User: How does a nanobody grip a surface that mixes acidic helix residues, basic loop residues and a few exposed leucines? My target is an IclR-ED domain-containing protein from Halobacteria, possibly just one domain of it.

Target: MAAGDDIPIGNHTYMHWTSLGKAILAHLSSARRSEIIDQHGLPRGTKRTLTNRNELEDELELIRQQGYATDDEEHLRGVRGVAVPIFDSDQNVVSSIGITGPRTRFQSSYVSKMLKTLEYAKNEIEVQSQYYR

Starting nanobody: QVQLVESGGGLVQAGGSLRLSCGASGTFGNPNRMGWYRQASGKQRELVASINDEDKTHYADSVKGRFTISRDNAKNTVYLQMNSLKPEDTAVYYCKALEKSDDGRSSYWGQGTQVTVSS

Co-folded model of the target and the binder:
């Protein structure tokens, strides 16, 4: 998911709904996050969606400290996800990569294995982008 | 309704130790994460440490190696062991709990306990 993308109206996903979106939001400036939230709001997708700005900011701080985001049925009931941010050489977030699937598969040990895979992919992407820019 | 009550704050000299406790009144179903935040005068509240329902922990860089978050065997109490305290650790410390269920999510905060570290 690219850092500059807005989710269009219709059959859509909002950034606060997903691990991919939250991984990007966590590393945007406070001003940029406010612009996105002012433009789109924090609509509810499920009963687990973060719809309060302060609760979202608390989650984003945890994401910054742990280095990854999770989606615990916040977009779709029965679906979980995990994602990591991708940075450019100036340490600006530019995108994210992640994995989603059924909650029954996304137990803690599986999430840990997927995080290792995602961290390898992140390093490959970030090295290649620095090589050409 | 769950209420969180912090204890263990106080005044301590730099280099000293304190242990904060957070107990819950009422019954959690299954708290997914508990944590400690702090807010120094004139600053934004920051996450200090958290522990999830599988005992995975995370710490702010400023406290890593000095603070340890843990849970009671009964899992109704969370602790923050604070060693090698510095004046910049002076803040009000808040306990937070996050509970997720099939019917949604709820977060709960304590009232806070003051920690003051003198030089």
């Amino acid at each position: 998911m690219a850092a500059g993308d807005d989710i269009p109206i219709g059959n859509h996903t909002y950034m606060h709904w997903t691990s991919l979106g939250k991984a990007i939001l966590a590393h945007l400036s406070s001003a940029r996050r406010s612009e996105i939230i002012d433009q789109h709001g924090l609509p509810r997708g499920t009963k687990r969606t973060l719809t309060n700005r302060n609760e979202l900011e608390d989650e984003l701080e945890l994401i910054r400290q742990q280095g990854y985001a999770t989606d615990d049925e916040e977009h779709l009931r029965g679906v979980r996800g995990v994602a990591v941010p991708i940075f450019d050489s100036d340490q600006n977030v530019v995108s994210s990569i992640g994995i989603t699937g059924p909650r029954t598969r996304f137990q803690s040990s599986y999430v840990s294995k997927m995080l290792k895979t995602l961290e390898y992919a992140k390093n490959e992407i970030e090295v290649q982008s620095q090589y050409y820019r | 309704q769950v209420q969180l009550v912090e204890s263990g704050g106080g005044l301590v000299q730099a280099g000293g130790s304190l242990r904060l406790s957070c107990g819950a009144s009422g019954t959690f179903g299954n708290p997914n994460r508990m944590g400690w935040y702090r807010q120094a005068s004139g600053k934004q509240r920051e996450l200090v440490a958290s522990i999830n329902d599988e005992d995975k922990t995370h710490y702010a860089d400023s406290v890593k190696g000095r603070f340890t978050i843990s849970r009671d065997n009964a899992k109704n109490t969370v602790y923050l062991q604070m060693n090698s305290l510095k004046p910049e650790d002076t803040a009000v410390y808040y306990c937070k709990a996050l509970e997720k269920s099939d019917d949604g999510r709820s977060s709960y905060w304590g009232q806070g306990t003051q920690v003051t570290v003198s030089s």

Model: It has to match charges locally while covering the nonpolar patches. All structures here are computed rather than measured, as is each verdict on whether a substitution strengthens, weakens or maintains binding. Numbering runs sequentially along each chain, not by an antibody scheme. Each variant is built on and compared with the reference, the best design so far.

User: What does Glu54Arg do in CDR2?

Model: The modelled interaction gets much weaker. Glu54 hydrogen-bonds to target Ser108, whereas the arginine variant cannot be placed reliably. A longer, oppositely charged side chain may suit this spot poorly.

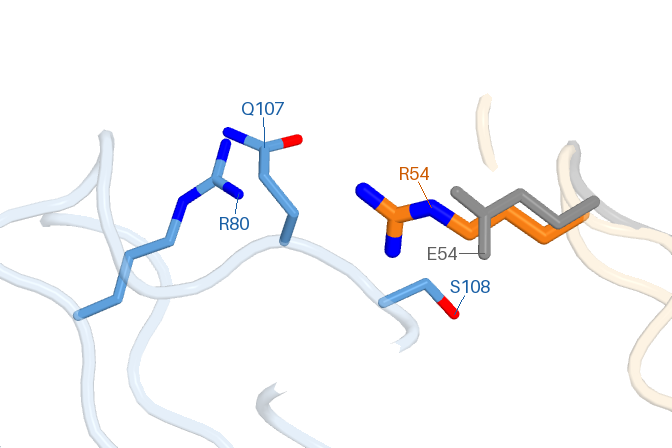
Glu54Arg overlaid on the reference pose near target Arg80, Gln107 and Ser108, with the old side chain gray, the new orange and target residues blue. These views use one predicted model apiece and draw its polar contacts as dashes; a bond that most other predictions lack is treated as absent in the text.

User: And Asp103Tyr, in CDR3?

Model: It is a far poorer predicted binder, with no dependable pose. Asp103 only grazes target Lys47, but its negative charge may complement that basic loop from a distance.

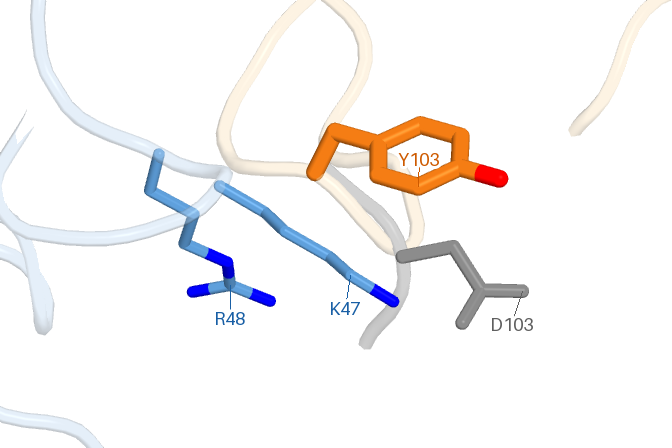
Asp103Tyr overlaid on the reference pose, with target Lys47 and Arg48.

User: What about Asp103Leu?

Model: This too is computed to be highly unfavorable, and its placement is uncertain. Aromatic and aliphatic replacements fare alike, suggesting that the cost lies in losing aspartate near target Lys47.

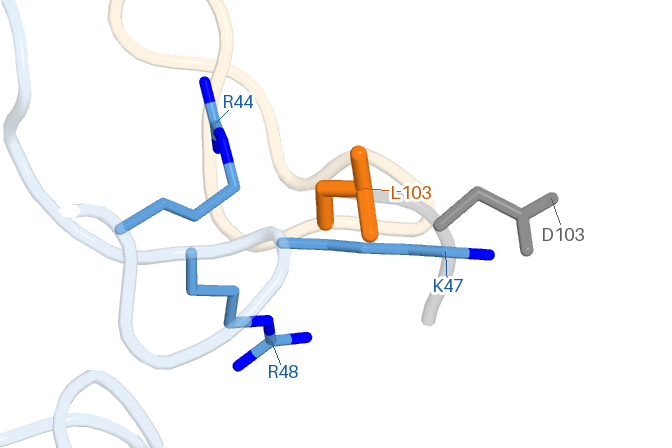
Asp103Leu on the reference pose, beside target Arg44, Lys47 and Arg48.

User: How does Asp102Pro/Gly104Tyr fare?

Model: Predicted binding is much weaker, and no clear complex emerges. Both original CDR3 residues brush target Lys47 and Arg48, and Asp102 also skims target Arg103. Adding proline while removing glycine could distort the loop, though their effects cannot be separated.

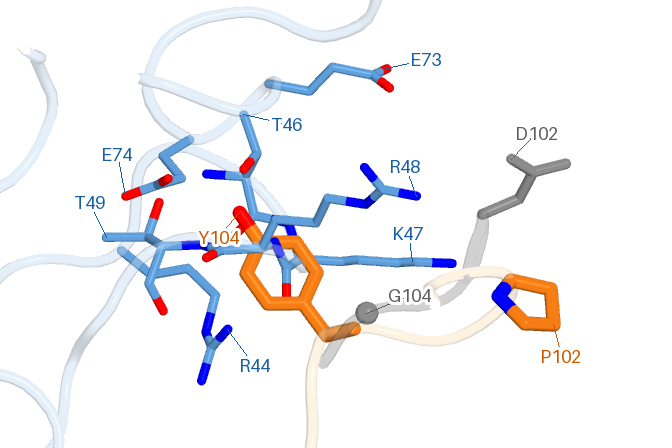
Asp102Pro/Gly104Tyr on the reference pose, with target residues including Lys47, Arg48 and Glu74.

User: What happens with Glu54Asn/Gly104Leu?

Model: The pair is computed to be strongly unfavorable, leaving the binding geometry unresolved. It neutralizes the partner of target Ser108 and adds bulk beside target Lys47 and Arg48. Either could be responsible.

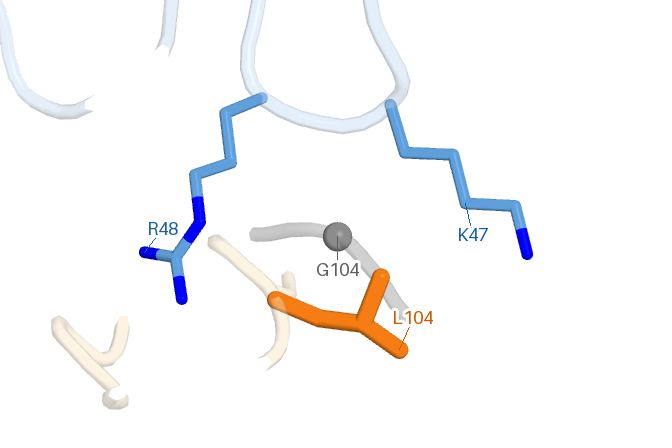
Gly104Leu with target Lys47 and Arg48.

User: What about Arg105Lys in CDR3?

Model: The modelled interaction becomes far weaker. Arg105 forms salt bridges with target Glu59 and Glu74, lies against Arg48 and Leu50, and hydrogen-bonds to the Arg48 backbone. Lysine keeps the charge but yields no trustworthy pose, so arginine's broad, flat guanidinium group, with its several hydrogen-bond donors, probably matters.

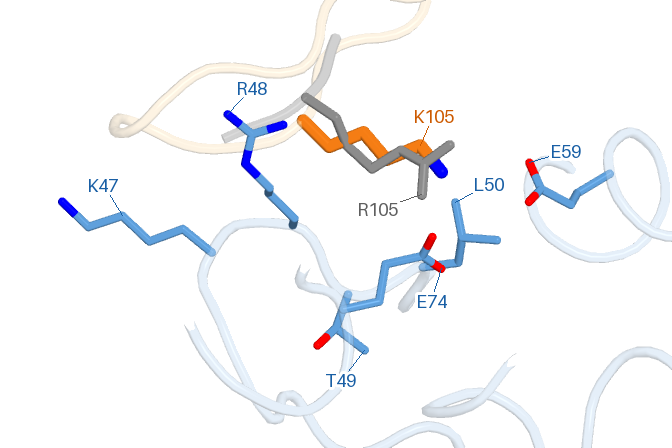
Arg105Lys among target residues including Arg48, Leu50, Glu59 and Glu74.

User: And His58Trp/Lys96His?

Model: That variant is a much poorer predicted binder and has no settled orientation. In the reference, CDR2 His58 rests against target Gln66, while CDR3 Lys96 pairs with target Glu55 and Asp58. Tryptophan may crowd the helix, or the mostly neutral histidine may forfeit those salt bridges.

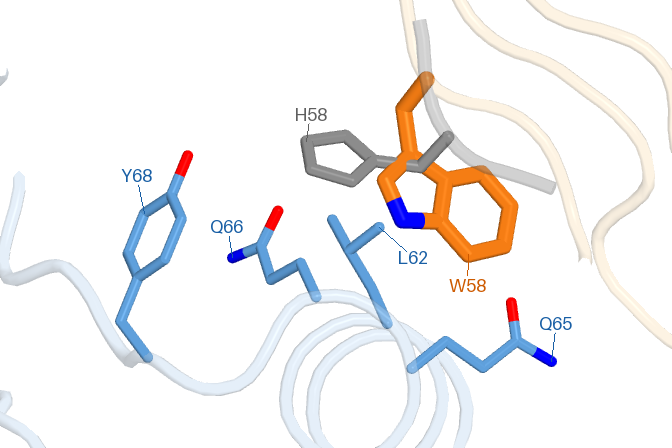
His58Trp with target Leu62, Gln65, Gln66 and Tyr68.

User: What does Lys100Leu do in CDR3?

Model: The modelled interaction gets much stronger, and this variant becomes the reference. Lys100 forms a salt bridge with target Asp72; leucine instead nestles against both Asp72 and Arg48. Elsewhere, binder Glu54 gains a hydrogen bond to the backbone of target Ser108, and binder His58 gains contact with target Leu62 and a hydrogen bond to Gln65. Snug packing, without a positive charge near Arg48, may be worth more than the ion pair.

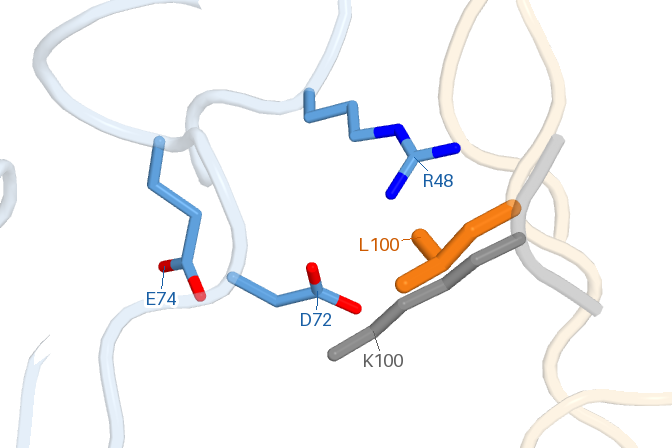
Lys100Leu with target Arg48, Asp72 and Glu74.

User: How about Asn30Thr in CDR1?

Model: Predicted binding is essentially unchanged, so the reference stays. Neither residue makes a lasting contact with the target.

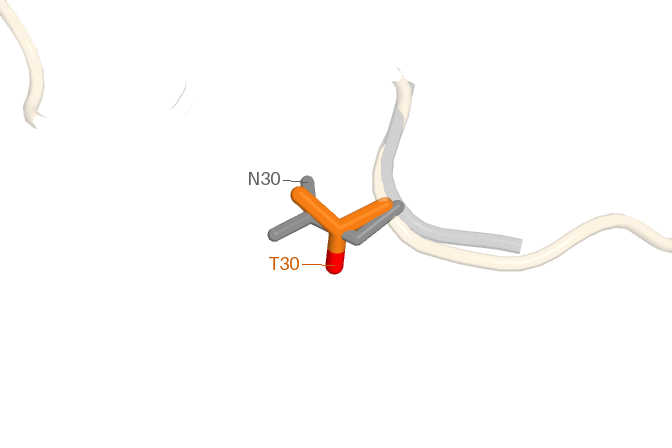
Asn30Thr, with no target residue near enough to draw.

User: And Glu54Gly/Asp102Glu?

Model: It is a poorer predicted binder. Glycine loses the hydrogen bonds and packing with target Ser108. Asp102 forms a salt bridge with target Arg77 in this reference, while the longer glutamate only skims Arg77, Lys47 and Arg48. Either loss could outweigh the new contact between binder Lys56 and target Tyr68.

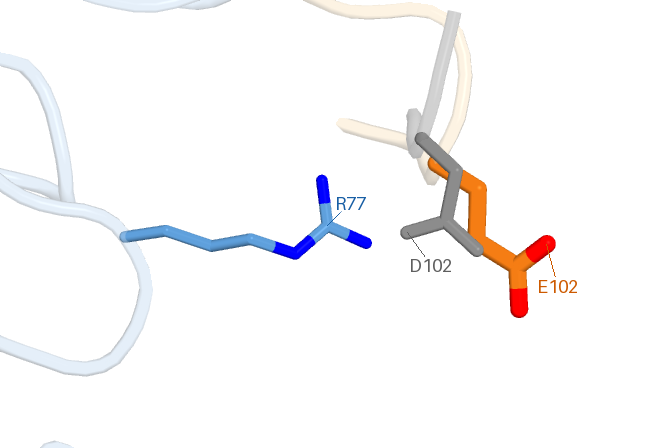
Asp102Glu with target Arg77.

User: What comes of Ser101Thr in CDR3?

Model: The modelled interaction holds about steady, and the substitution is not kept. Both residues touch target Arg48 only lightly, so the extra methyl group seems to matter little.

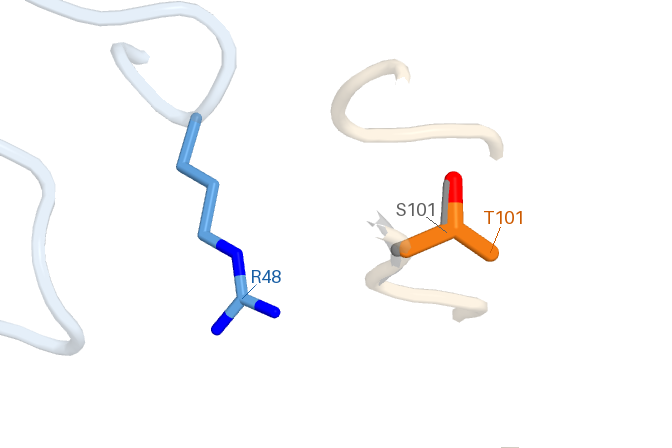
Ser101Thr with target Arg48.

User: What about Arg33Tyr in CDR1?

Model: It is computed to be very unfavorable. In the reference, Arg33 forms a salt bridge with target Glu59 and leans on Leu62. The variant has no reliable pose, plausibly because tyrosine offers packing surface but no charge for the acidic helix.

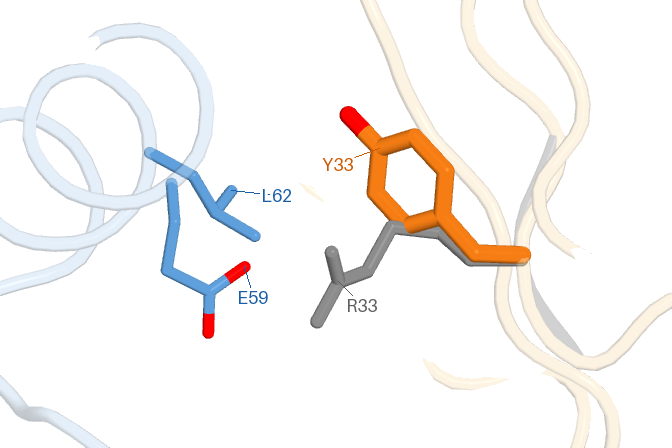
Arg33Tyr overlaid on the reference pose, with target Glu59 and Leu62.

User: How does Glu54Leu/His58Lys fare?

Model: Predicted binding weakens sharply, and the arrangement becomes uncertain. Leucine's side chain cannot reproduce Glu54's hydrogen bonds to target Ser108. Lysine may also fit poorly where His58 meets target Leu62, Gln65 and Gln66.

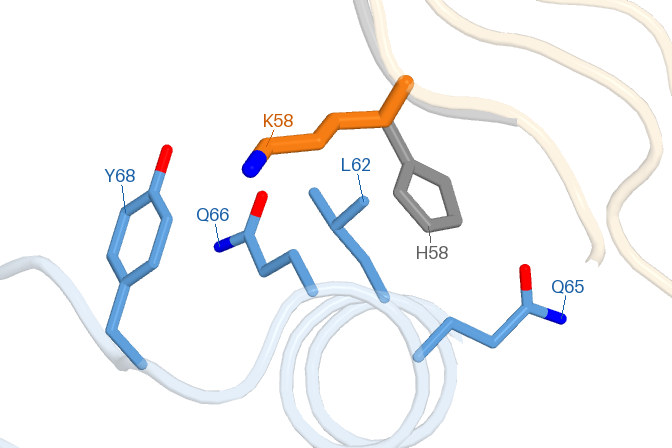
His58Lys on the reference pose, with target Leu62, Gln65, Gln66 and Tyr68.

User: And Leu100Asn/Ser107Val, both in CDR3?

Model: The modelled interaction gets far weaker. Asn100 still lies against target Arg48 and now hydrogen-bonds to Asp72. Val107 replaces serine's hydrogen bond to target Glu55 with nonpolar contact, a poor match for a carboxylate. Binder Arg33 also loses its salt bridge, Glu54 its bond to the target Ser108 backbone, and His58 its bond to target Gln65.

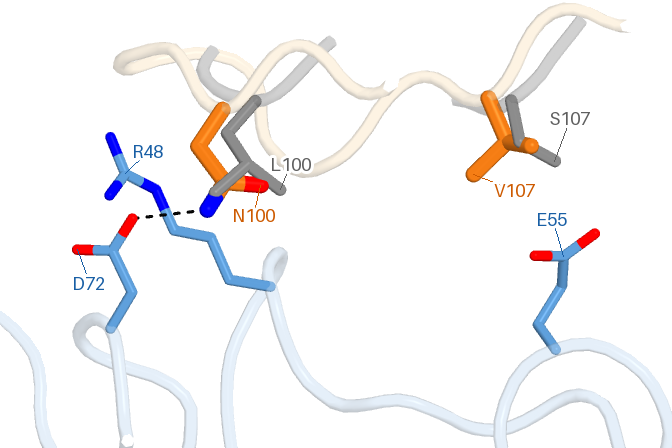
Leu100Asn/Ser107Val with target Arg48, Glu55 and Asp72.

User: What about Asn32Val/Leu100Asn?

Model: This pair is computed to be roughly neutral, and the reference stands. In CDR1, Asn32 grazes target Asp72, and valine grazes Arg48 too. Asn100 keeps the packing against Arg48 but not Asp72. Salt bridges appear from binder Glu54 to target Arg80 and from binder Arg105 to target Asp72, although Arg105 also nears the like-charged Arg48. The result points toward Ser107Val as the previous variant's problem, unless Val32 is compensating here.

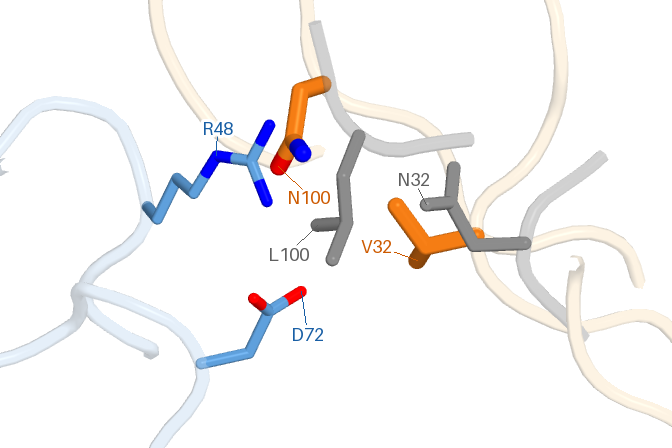
Asn32Val/Leu100Asn with target Arg48 and Asp72.

User: What does Glu54Asp/His58Ser do?

Model: It gives a better predicted binder, and both substitutions join Leu100 in the reference. Asp54 rests against target Ser108 without glutamate's hydrogen bonds. Ser58 gives up contact with target Leu62 but still touches Gln65 and Gln66 and hydrogen-bonds to Gln65. The backbone of binder Tyr59 also gains a hydrogen bond to Gln65. Smaller side chains may let CDR2 settle closer, though neither substitution can be credited alone.

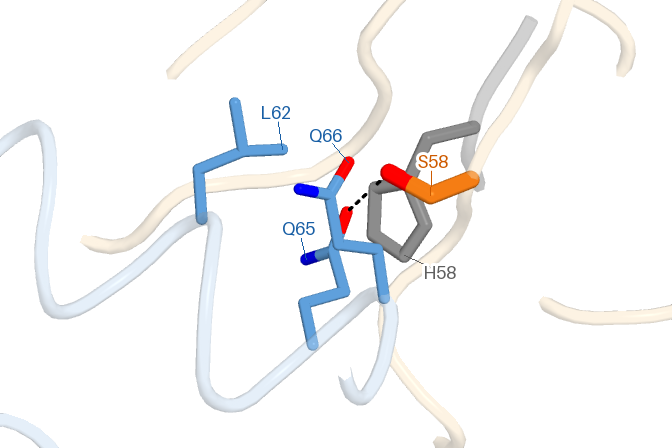
His58Ser with target Leu62, Gln65 and Gln66.

User: And Lys56Arg in CDR2?

Model: Predicted binding stays about level, so lysine remains. Lys56 only brushes target Tyr68, Ser112 and Leu115, whereas arginine lies against Tyr68 and hydrogen-bonds to Ser112. Target Gln65 gains a bond to the backbone of binder Ala60 but loses one to binder Leu47, and Leu100 loses its packing against target Arg48. The gains and losses appear to cancel.

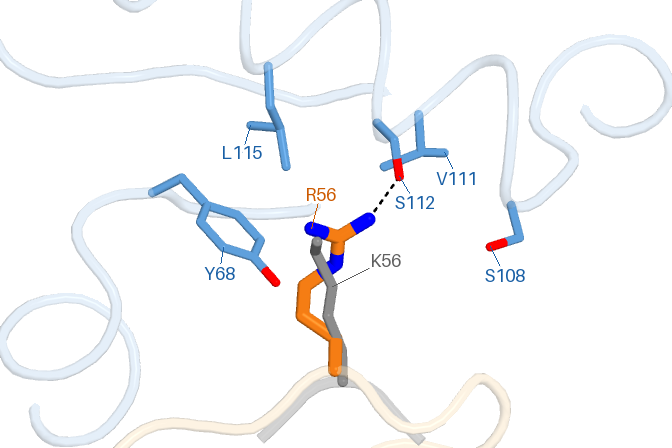
Lys56Arg with target residues including Tyr68, Ser112 and Leu115.

User: How about Ser50Met/Asp54Ser in CDR2?

Model: The combination is computed to be highly unfavorable, with no convincing pose. Ser50 sits at the edge of contact with target Leu62 and Gln65, where methionine may be too large. Removing the acid beside target Ser108 could also explain it.

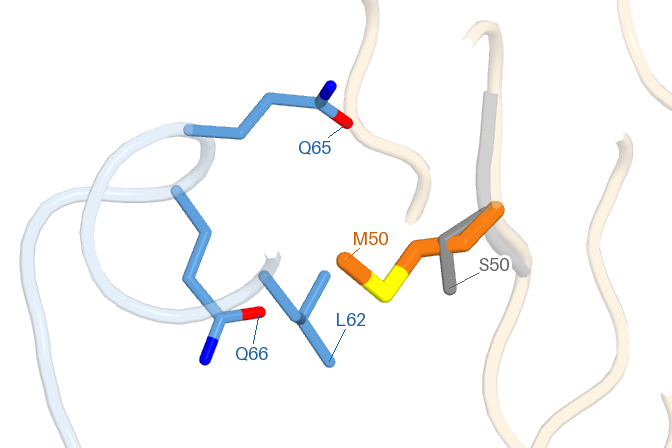
Ser50Met on the reference pose, with target Leu62, Gln65 and Gln66.

User: Which design comes out best overall?

Model: The nanobody carrying Glu54Asp/His58Ser/Lys100Leu is a far better predicted binder than the start, and its interface is modelled with confidence.

Final sequence: QVQLVESGGGLVQAGGSLRLSCGASGTFGNPNRMGWYRQASGKQRELVASINDDDKTSYADSVKGRFTISRDNAKNTVYLQMNSLKPEDTAVYYCKALELSDDGRSSYWGQGTQVTVSS

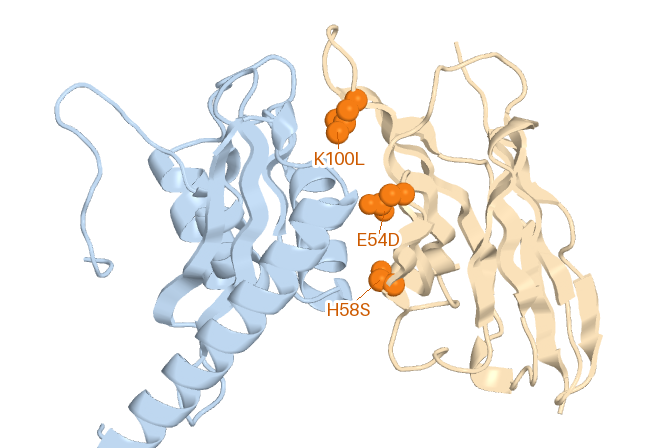
The final complex, with the target pale blue, the binder pale orange and the side chains of Glu54Asp/His58Ser/Lys100Leu as orange spheres.

User: What does this target want from a binder?

Model: The predictions favor positive side chains facing its acids: binder Arg33 at target Glu59, Lys96 at target Asp58, and Arg105 at target Glu74. Position 105 appears to need arginine itself, which also engages target Leu50 and the Arg48 backbone. At binder position 100, beside target Arg48 and Asp72, they favor an uncharged residue, with leucine best supported and asparagine possibly tolerated.

Along the helix, the binder's framework Leu47 covers target Glu61, Leu62 and Gln65, and its backbone joins binder Ser58 and the Tyr59 backbone in hydrogen-bonding to Gln65. A small polar residue at 58 is favored together with a short acid at 54.

The predictions argue against hydrophobic replacements for binder Asp103. They also disfavor removing the acid at 54, enlarging Ser50 or Gly104, and replacing Asp102 or Ser107, although those lessons come mostly from paired substitutions and are less certain.